A binder at this site faces a mixed surface: hydrophobic side chains lie across a set of beta strands, with positive and negative charges close beside them. Covering the first means living next to the second. The target is a DUF6941 family protein from an unclassified Thioalkalivibrio, and the binder is a nanobody. All structures and outcomes here come from computation, not measurement.

Target sequence: MPANPKTPRLGDLLICDDVRLEADGRYSLMGVYPGSVVTVHQLPTIISQLAFCFRFSGVTPTTKADFVFRSPDGHEARPISANPLQAPPETEEAIYIVHAAPLQVSQPGEHRIFIKASTHILETSFRIAQPK

Starting nanobody: QVQLVESGGGLVQAGGSLRLSCAASGIIFSEVILAWYRQDPGKQRALVARIYLLGGTNYDDSVKGRFTISRDNAKNTVHLQMNSLKPEDTAVYYCNARRVFSGPGYWGQGTQVTVSS

A model of the two together, with the target as the first chain:
Amino acid sequence: MPANPKTPRLGDLLICDDVRLEADGRYSLMGVYPGSVVTVHQLPTIISQLAFCFRFSGVTPTTKADFVFRSPDGHEARPISANPLQAPPETEEAIYIVHAAPLQVSQPGEHRIFIKASTHILETSFRIAQPK
Amino acid sequence: QVQLVESGGGLVQAGGSLRLSCAASGIIFSEVILAWYRQDPGKQRALVARIYLLGGTNYDDSVKGRFTISRDNAKNTVHLQMNSLKPEDTAVYYCNARRVFSGPGYWGQGTQVTVSS
Repeated sequence: MPANPKTPRLGDLLICDDVRLEADGRYSLMGVYPGSVVTVHQLPTIISQLAFCFRFSGVTPTTKADFVFRSPDGHEARPISANPLQAPPETEEAIYIVHAAPLQVSQPGEHRIFIKASTHILETSFRIAQPK
Repeated sequence: QVQLVESGGGLVQAGGSLRLSCAASGIIFSEVILAWYRQDPGKQRALVARIYLLGGTNYDDSVKGRFTISRDNAKNTVHLQMNSLKPEDTAVYYCNARRVFSGPGYWGQGTQVTVSS
């Protein structure tokens, strides 16, 4: 039985305050949250700066992708669409930057992110937490 | 033509176990989030357990450690293993399926669970 020949694989999720595109085609991740845990001082709140860096390998998507954020209680935010960053032809990665702010959050805990890229649906998660 | 059919409910003594099952047809199983809800008389349906596309789960605090949700993609089924049942668990339990990127949610007819003391 052949291996699943060509599906996108989602790498580690990077979450930060902002992403800046550099003049030479590189990008900077500003204020990366370790462990995919976004800390907030109070709930409910509006997070005013928040960006997500999604990295795909294997069969890399080349078109617009849709991203849906779902809170632990099942509420889904309106989908966000993004095109992949332009990358050198020899790379085997596709990178999507999603600016999610302003993001209204009312619950701590595990939030889900669903991604539709071409015909594939992928899933990942991050956590909203308050500092102790 | 999406259909969800629950089974496995019934009467059980406190401390006992039940396994609820829900069979789905007319839907692409890999595209749905599956859940069990309960409904008490005069109240809105409340989430008991949810299982996501890749097997991640979420449970109401009152059932953590006692209930386990699972899915079988090959058979298009979702299950709720209910252990250490309490009289407070008495309710009608509903299977729910929902597509991630729009589309309506679907519900089964419900199955009664009654836990006697």

Numbering runs sequentially along each chain, not by an antibody scheme. At the start, binder I33, Y52, L53, V100 and F101 gather around target F114, while the backbone of binder L53 and L54 hydrogen-bonds to target E123. Binder R98 forms a salt bridge with target E76 but, like binder R50, lies near the positive target R70. Each step makes replacements in the best design so far, called the template.

Step 1 combines E31D, R50Y and F101W, which are predicted to be detrimental to binding. In the template, E31 rests on target I121, and F101 in CDR3 lies against target V68, F114 and their neighbours. The variant cannot be placed reliably. Tryptophan may be too bulky, outweighing any relief from removing the charge of binder R50.

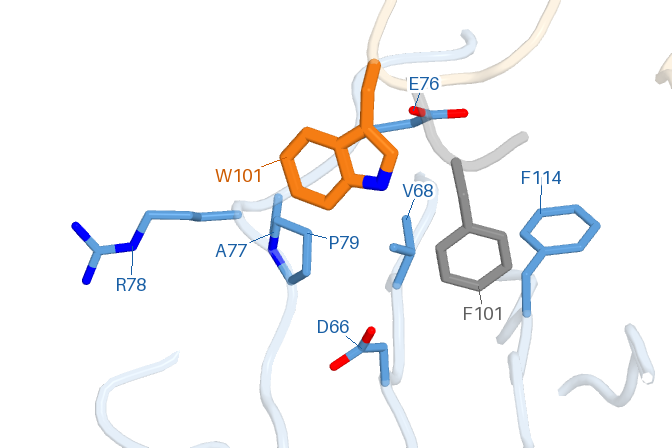
F101W laid onto the template's pose, with the old side chain gray, the new one orange, and target residues including V68, P79 and F114 blue. Each close-up shows one of several predicted models, with close polar atoms joined by dashes; the text follows the consensus of the predictions, so the two can differ.

In step 2, Y52L and G56E in the binder are expected to lower affinity. The template's Y52, in CDR2, lies against target R70, R112 and F114, while its G56 only grazes target R112. No dependable complex emerges, but leucine plausibly misses the flat ring that suits arginine and phenylalanine neighbours.

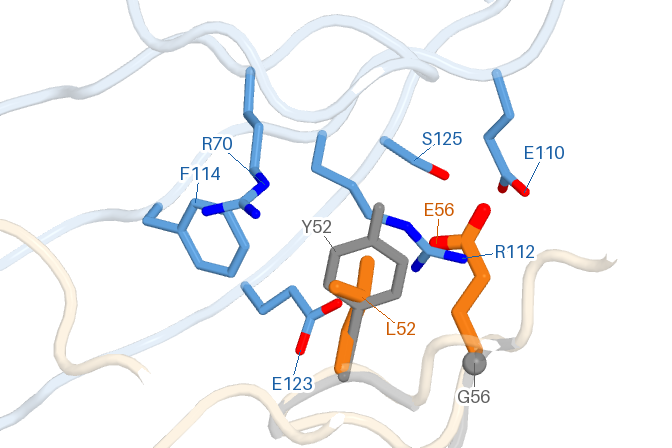
Y52L and G56E laid onto the template's pose, near target R70, R112 and F114.

Step 3, the I33F and F101I variant, gives a predicted affinity loss. Binder I33 in CDR1 normally meets target R70 and F114. The new contacts are uncertain, though the result suggests that a branched chain and a ring cannot simply trade places here.

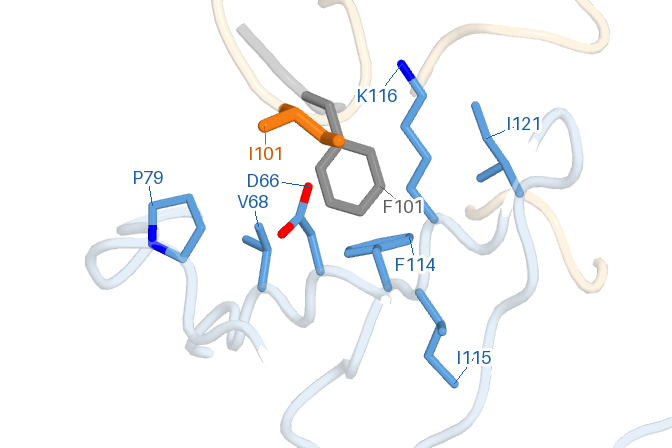
F101I laid onto the template's pose, near target V68, F114 and I121.

For step 4, consider E31M, Y52W and V100L, which tend to worsen modelled binding. The original residues touch the target at I121 and around F114, and the variant finds no convincing position. Larger side chains at binder 52 and 100 may crowd that patch.

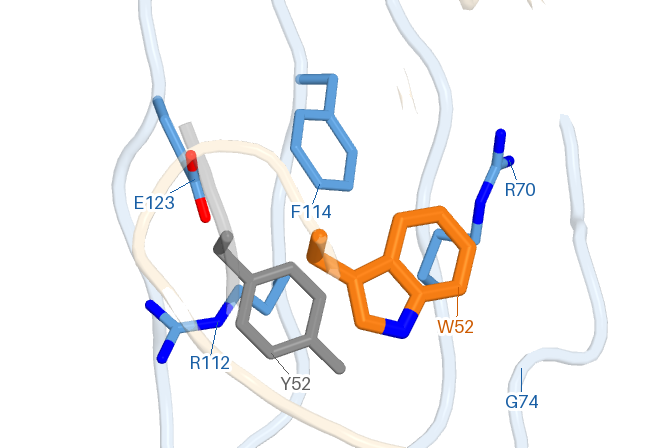
Y52W beside target R70, R112 and F114.

With E31T, Y52G and G56N in step 5, the binder is predicted to bind less avidly. Its placement is unresolved, but glycine has no side chain with which to replace the tyrosine's contacts with target R70, R112 and F114.

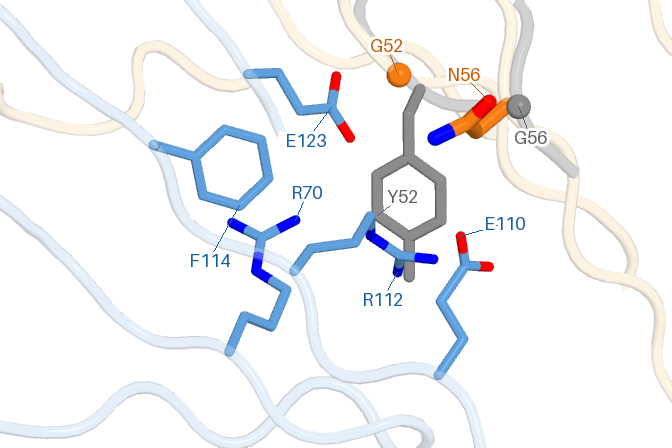
Y52G and G56N beside target R70, R112 and F114.

Against the template, step 6's Y52S, L54Y and F101W lower predicted affinity. Binder L54 lies on target E123, and the other two positions flank target F114. Without a trustworthy new structure, the loss of one ring cannot be separated from the added bulk elsewhere.

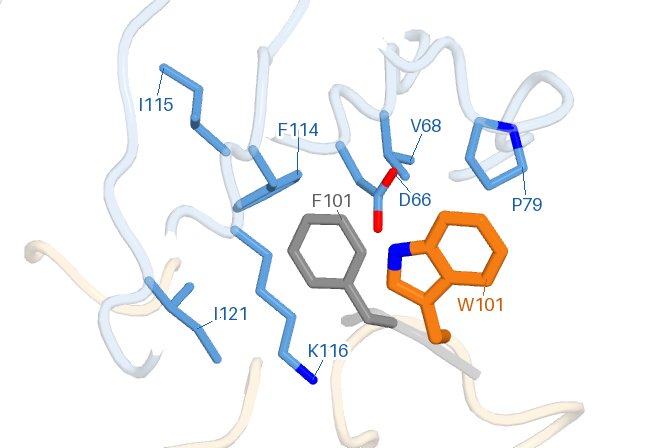
F101W laid onto the template's pose, near target V68, F114 and K116.

Step 7 brings L54A, R98H and R99E, which are computed to be beneficial for binding. Binder H98 trades the salt bridge with target E76 for a hydrogen bond and close packing. Being mostly neutral, it may ease repulsion from target R70. Binder A54 keeps both its packing and its backbone bond to target E123, and position 99 has no lasting contact before or after. Elsewhere, binder E31 gains a salt bridge to target K116, and binder N58 loses a hydrogen bond to the backbone of target P72. All three replacements enter the template.

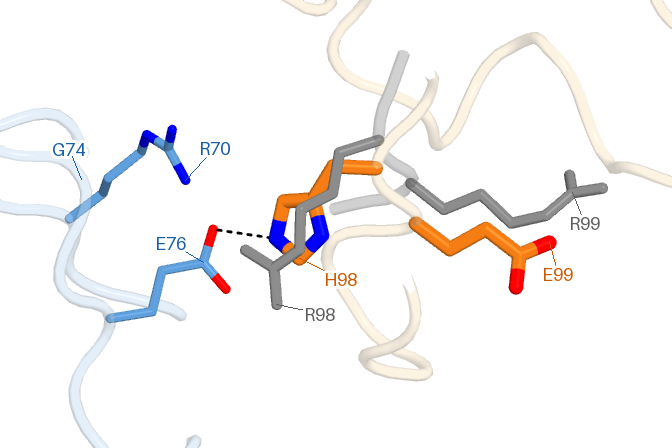
R98H and R99E with target R70, G74 and E76.

In step 8, E31D and N58S are expected to raise affinity. The shorter binder D31 stays on target I121 but gives up target K116, and neither residue at binder 58 holds a steady contact. Binder L53 now reaches target I121, while binder A54 stops packing against target E123. These contacts do not readily explain the gain. Both replacements are carried forward.

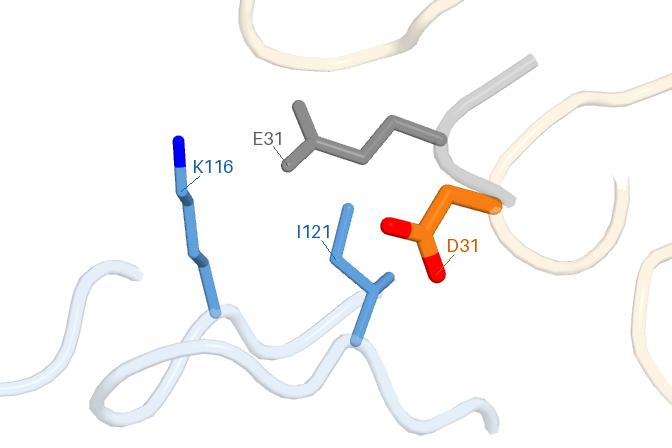
E31D beside target K116 and I121.

Step 9, the Y52S, L53K and F101L variant, gives a large predicted affinity loss. All three original side chains touch target F114, and no reliable arrangement is found without them. Removing two rings and bringing a charge to a hydrophobic patch probably undermines the centre of the interface.

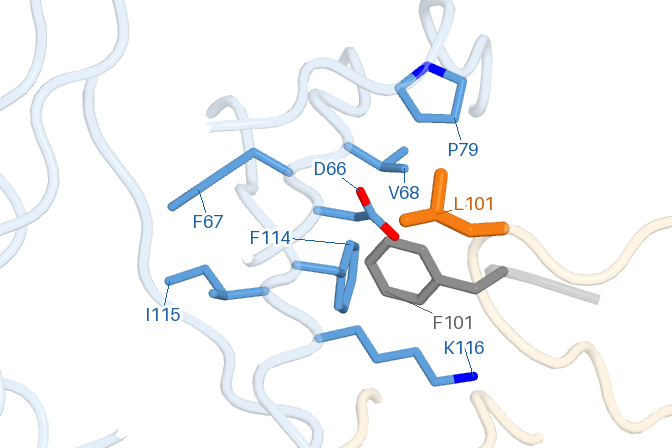
F101L laid onto the template's pose, near target V68, F114 and K116.

For step 10, consider S30P and D31E, which tend to worsen predicted binding. Binder E31 regains its salt bridge with target K116, binder A54 again rests on target E123, and the proline brushes target I121 where serine had no steady contact. However, binder L53 loses its backbone hydrogen bond to target E123. Perhaps the rigid proline alters how the neighbouring loops sit.

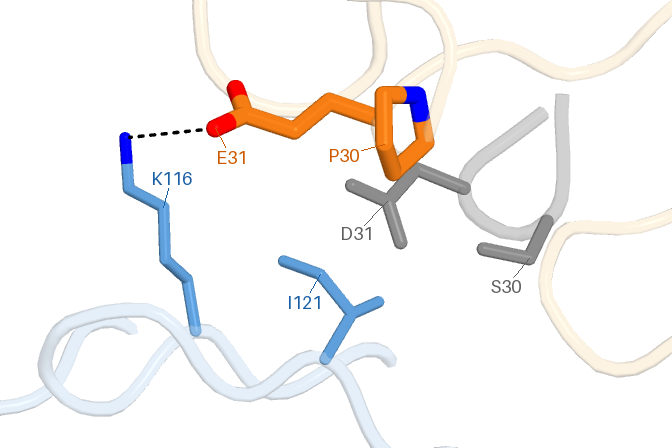
D31E and S30P with target K116 and I121.

With D31E, P104R and G105D in step 11, the binder is predicted to bind more avidly. Binder E31 again bridges to target K116 and binder A54 settles against target E123. This time binder L53 keeps its backbone bond, though it leaves target I121. Positions 104 and 105 in CDR3 make no persistent target contact in either form, so any effect of theirs is presumably indirect. This variant becomes the template.

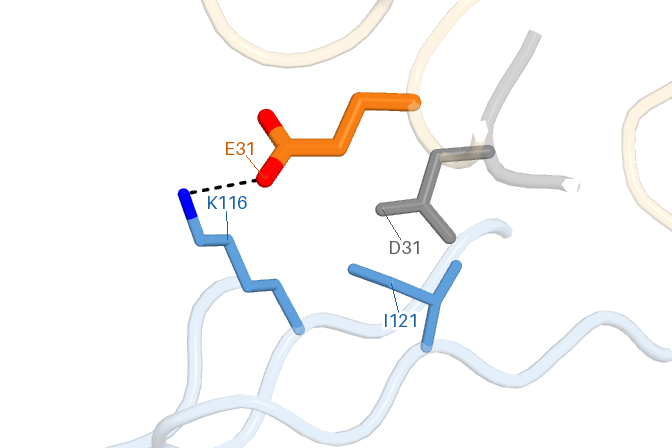
D31E beside target K116 and I121.

Step 12 pairs L53A with H98Y, and is predicted to be strongly detrimental to binding. Binder Y98 keeps the histidine's kinds of contact with target E76. Binder A53 retains the backbone bond but no longer reaches target F114, and binder E31 lets go of target K116. The missing leucine contact is a plausible cause, though the tyrosine may share the blame.

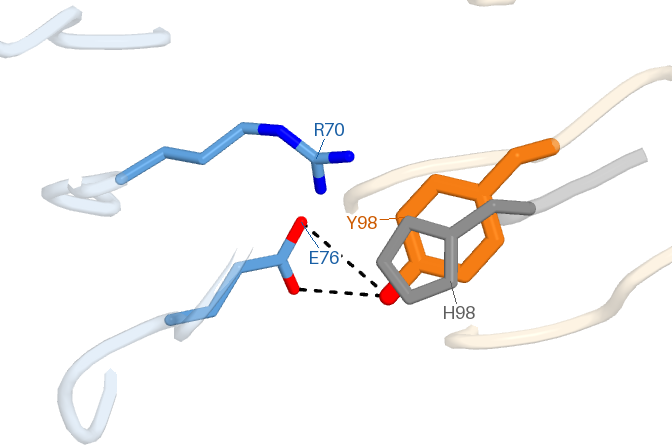
H98Y beside target R70 and E76.

In step 13, A54L, H98E and V100I are expected to lower affinity sharply. Binder L54 adds contact with target L122, and binder I100 touches target V68 and F114 as valine does. Binder E98 gains a salt bridge to target R70 but swaps the hydrogen bond with target E76 for a like-charge encounter. With opposite charges so close, either sign at binder 98 probably meets some repulsion.

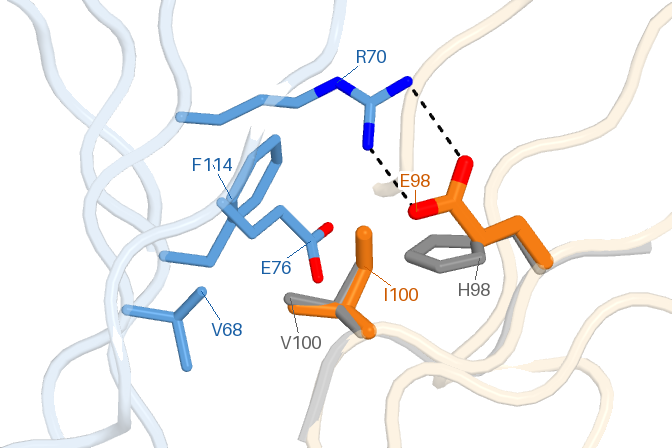
V100I and H98E with target V68, R70, E76 and F114.

Relative to the template, step 14's I33Y, Y52M and F101Y greatly lower computed affinity. The three original residues surround target F114, and the variant has no well-defined bound position. Added bulk at binder 33 and the lost ring at 52 could each spoil that fit, as could the new hydroxyl at 101.

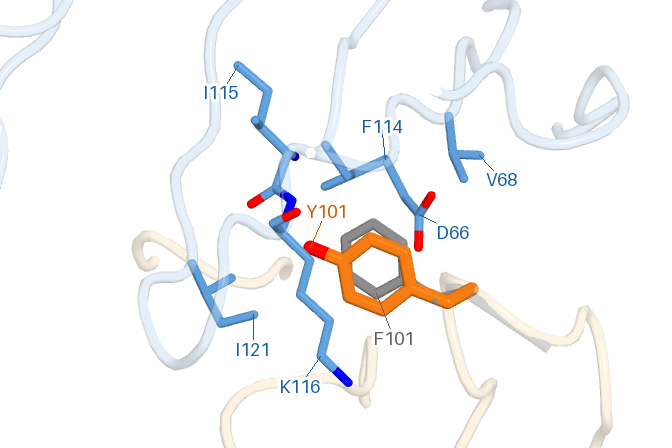
F101Y laid onto the template's pose, near target D66, V68 and F114.

Step 15, the I33L, V100I and F101Y variant, gives a large predicted affinity loss. Binder L33 and I100 keep their predecessors' partners. Binder Y101 hydrogen-bonds to the backbone of target D66, F114, I115 and K116, but loses the phenylalanine's packing on F114 and I115. The salt bridge from binder E31 also goes. New hydrogen bonds may not repay the cost of burying a hydroxyl and disturbing a nonpolar fit.

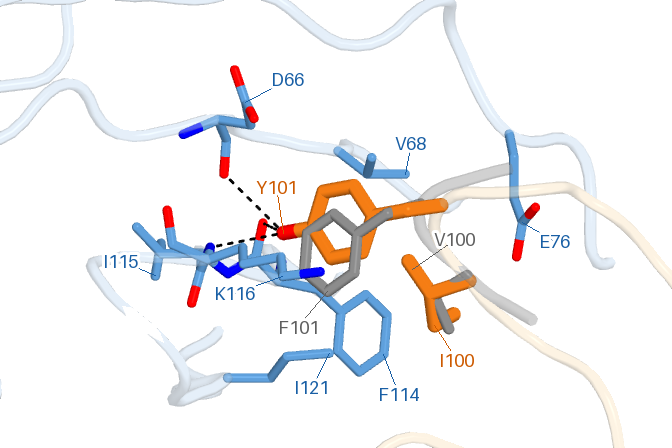
F101Y and V100I among target D66, V68, F114, I115 and K116.

For step 16, consider Y52W, L53Y and V100M, which make modelled binding much worse. The larger side chains stay on target F114 and reach target R70, I121 and E76, respectively. Yet the binder shifts, and its E31 and I33 lose their packing on target K116 and R70. The extra volume seems to displace the binder more than it fills gaps.

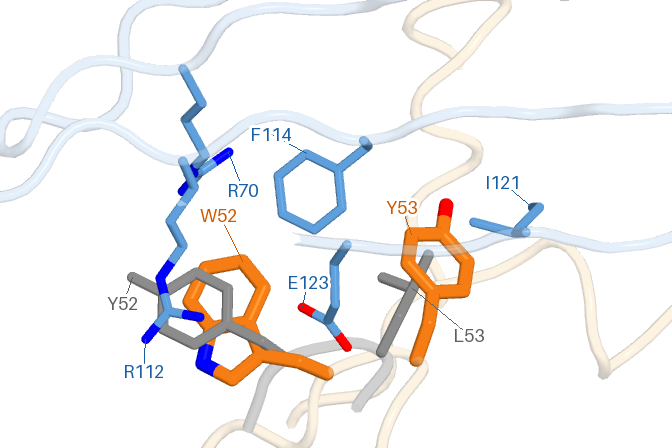
Y52W and L53Y with target R70, R112, F114 and I121.

With I33S, A54R and F101L in step 17, the binder is predicted to bind far less avidly. An arginine near target E123 might look attractive, but no credible complex shows such a pairing. Shrinking binder 33 and 101 probably removes cover from target F114.

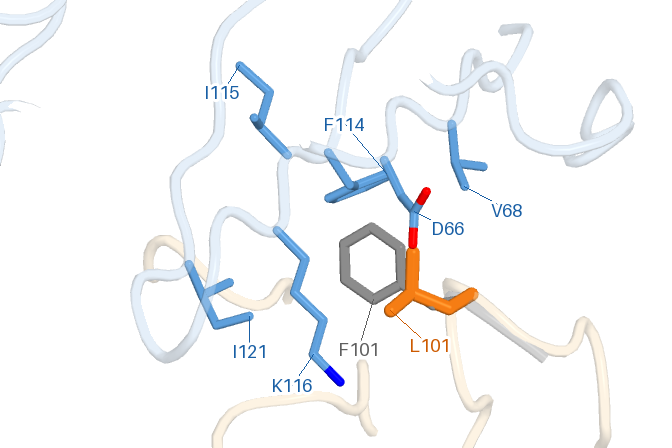
F101L laid onto the template's pose, near target D66, V68 and F114.

With the template as the baseline, step 18's S30D, L53A and H98A lower predicted affinity steeply. The template's S30 only skims target I121, whereas its L53 meets target F114 and its H98 bonds to target E76. The new geometry is uncertain, but alanines are unlikely to preserve either side-chain interaction.

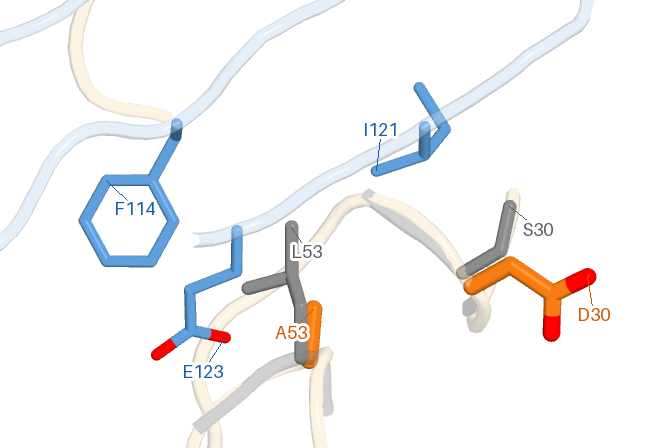
L53A and S30D laid onto the template's pose, near target F114, I121 and E123.

The best design overall comes from step 11 and is predicted to bind far better than the start. It carries L54A, N58S, R98H, R99E, P104R and G105D, with position 31 back at glutamate.

Final nanobody: QVQLVESGGGLVQAGGSLRLSCAASGIIFSEVILAWYRQDPGKQRALVARIYLAGGTSYDDSVKGRFTISRDNAKNTVHLQMNSLKPEDTAVYYCNAHEVFSGRDYWGQGTQVTVSS

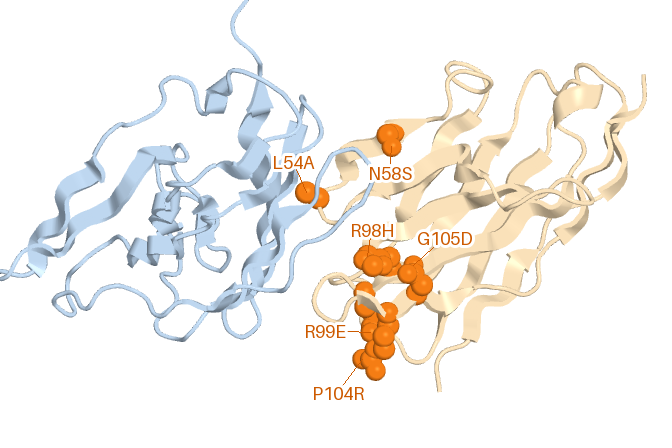
The whole final complex, with the target pale blue, the binder pale orange, and side chains that differ from the start as orange spheres.

The predictions favor a closely fitted hydrophobic cluster around target F114 and V68: aliphatic side chains at binder I33, L53 and V100, a tyrosine at 52 that also meets target R112, and a plain phenyl ring at 101. At the rim, they favor backbone hydrogen bonds from binder 53 and 54 to target E123, with alanine sufficient at 54, and a mostly neutral hydrogen-bonding residue, histidine, at binder 98 facing target E76. Binder 31 accepts either acid against target I121, and its salt bridge to target K116 appears optional.

Because replacements always come in groups, these preferences are inferences. They argue against enlarging, shrinking or adding polarity to the central cluster, against a full charge at binder 98, and against accepting new contacts at the expense of the existing fit around target F114.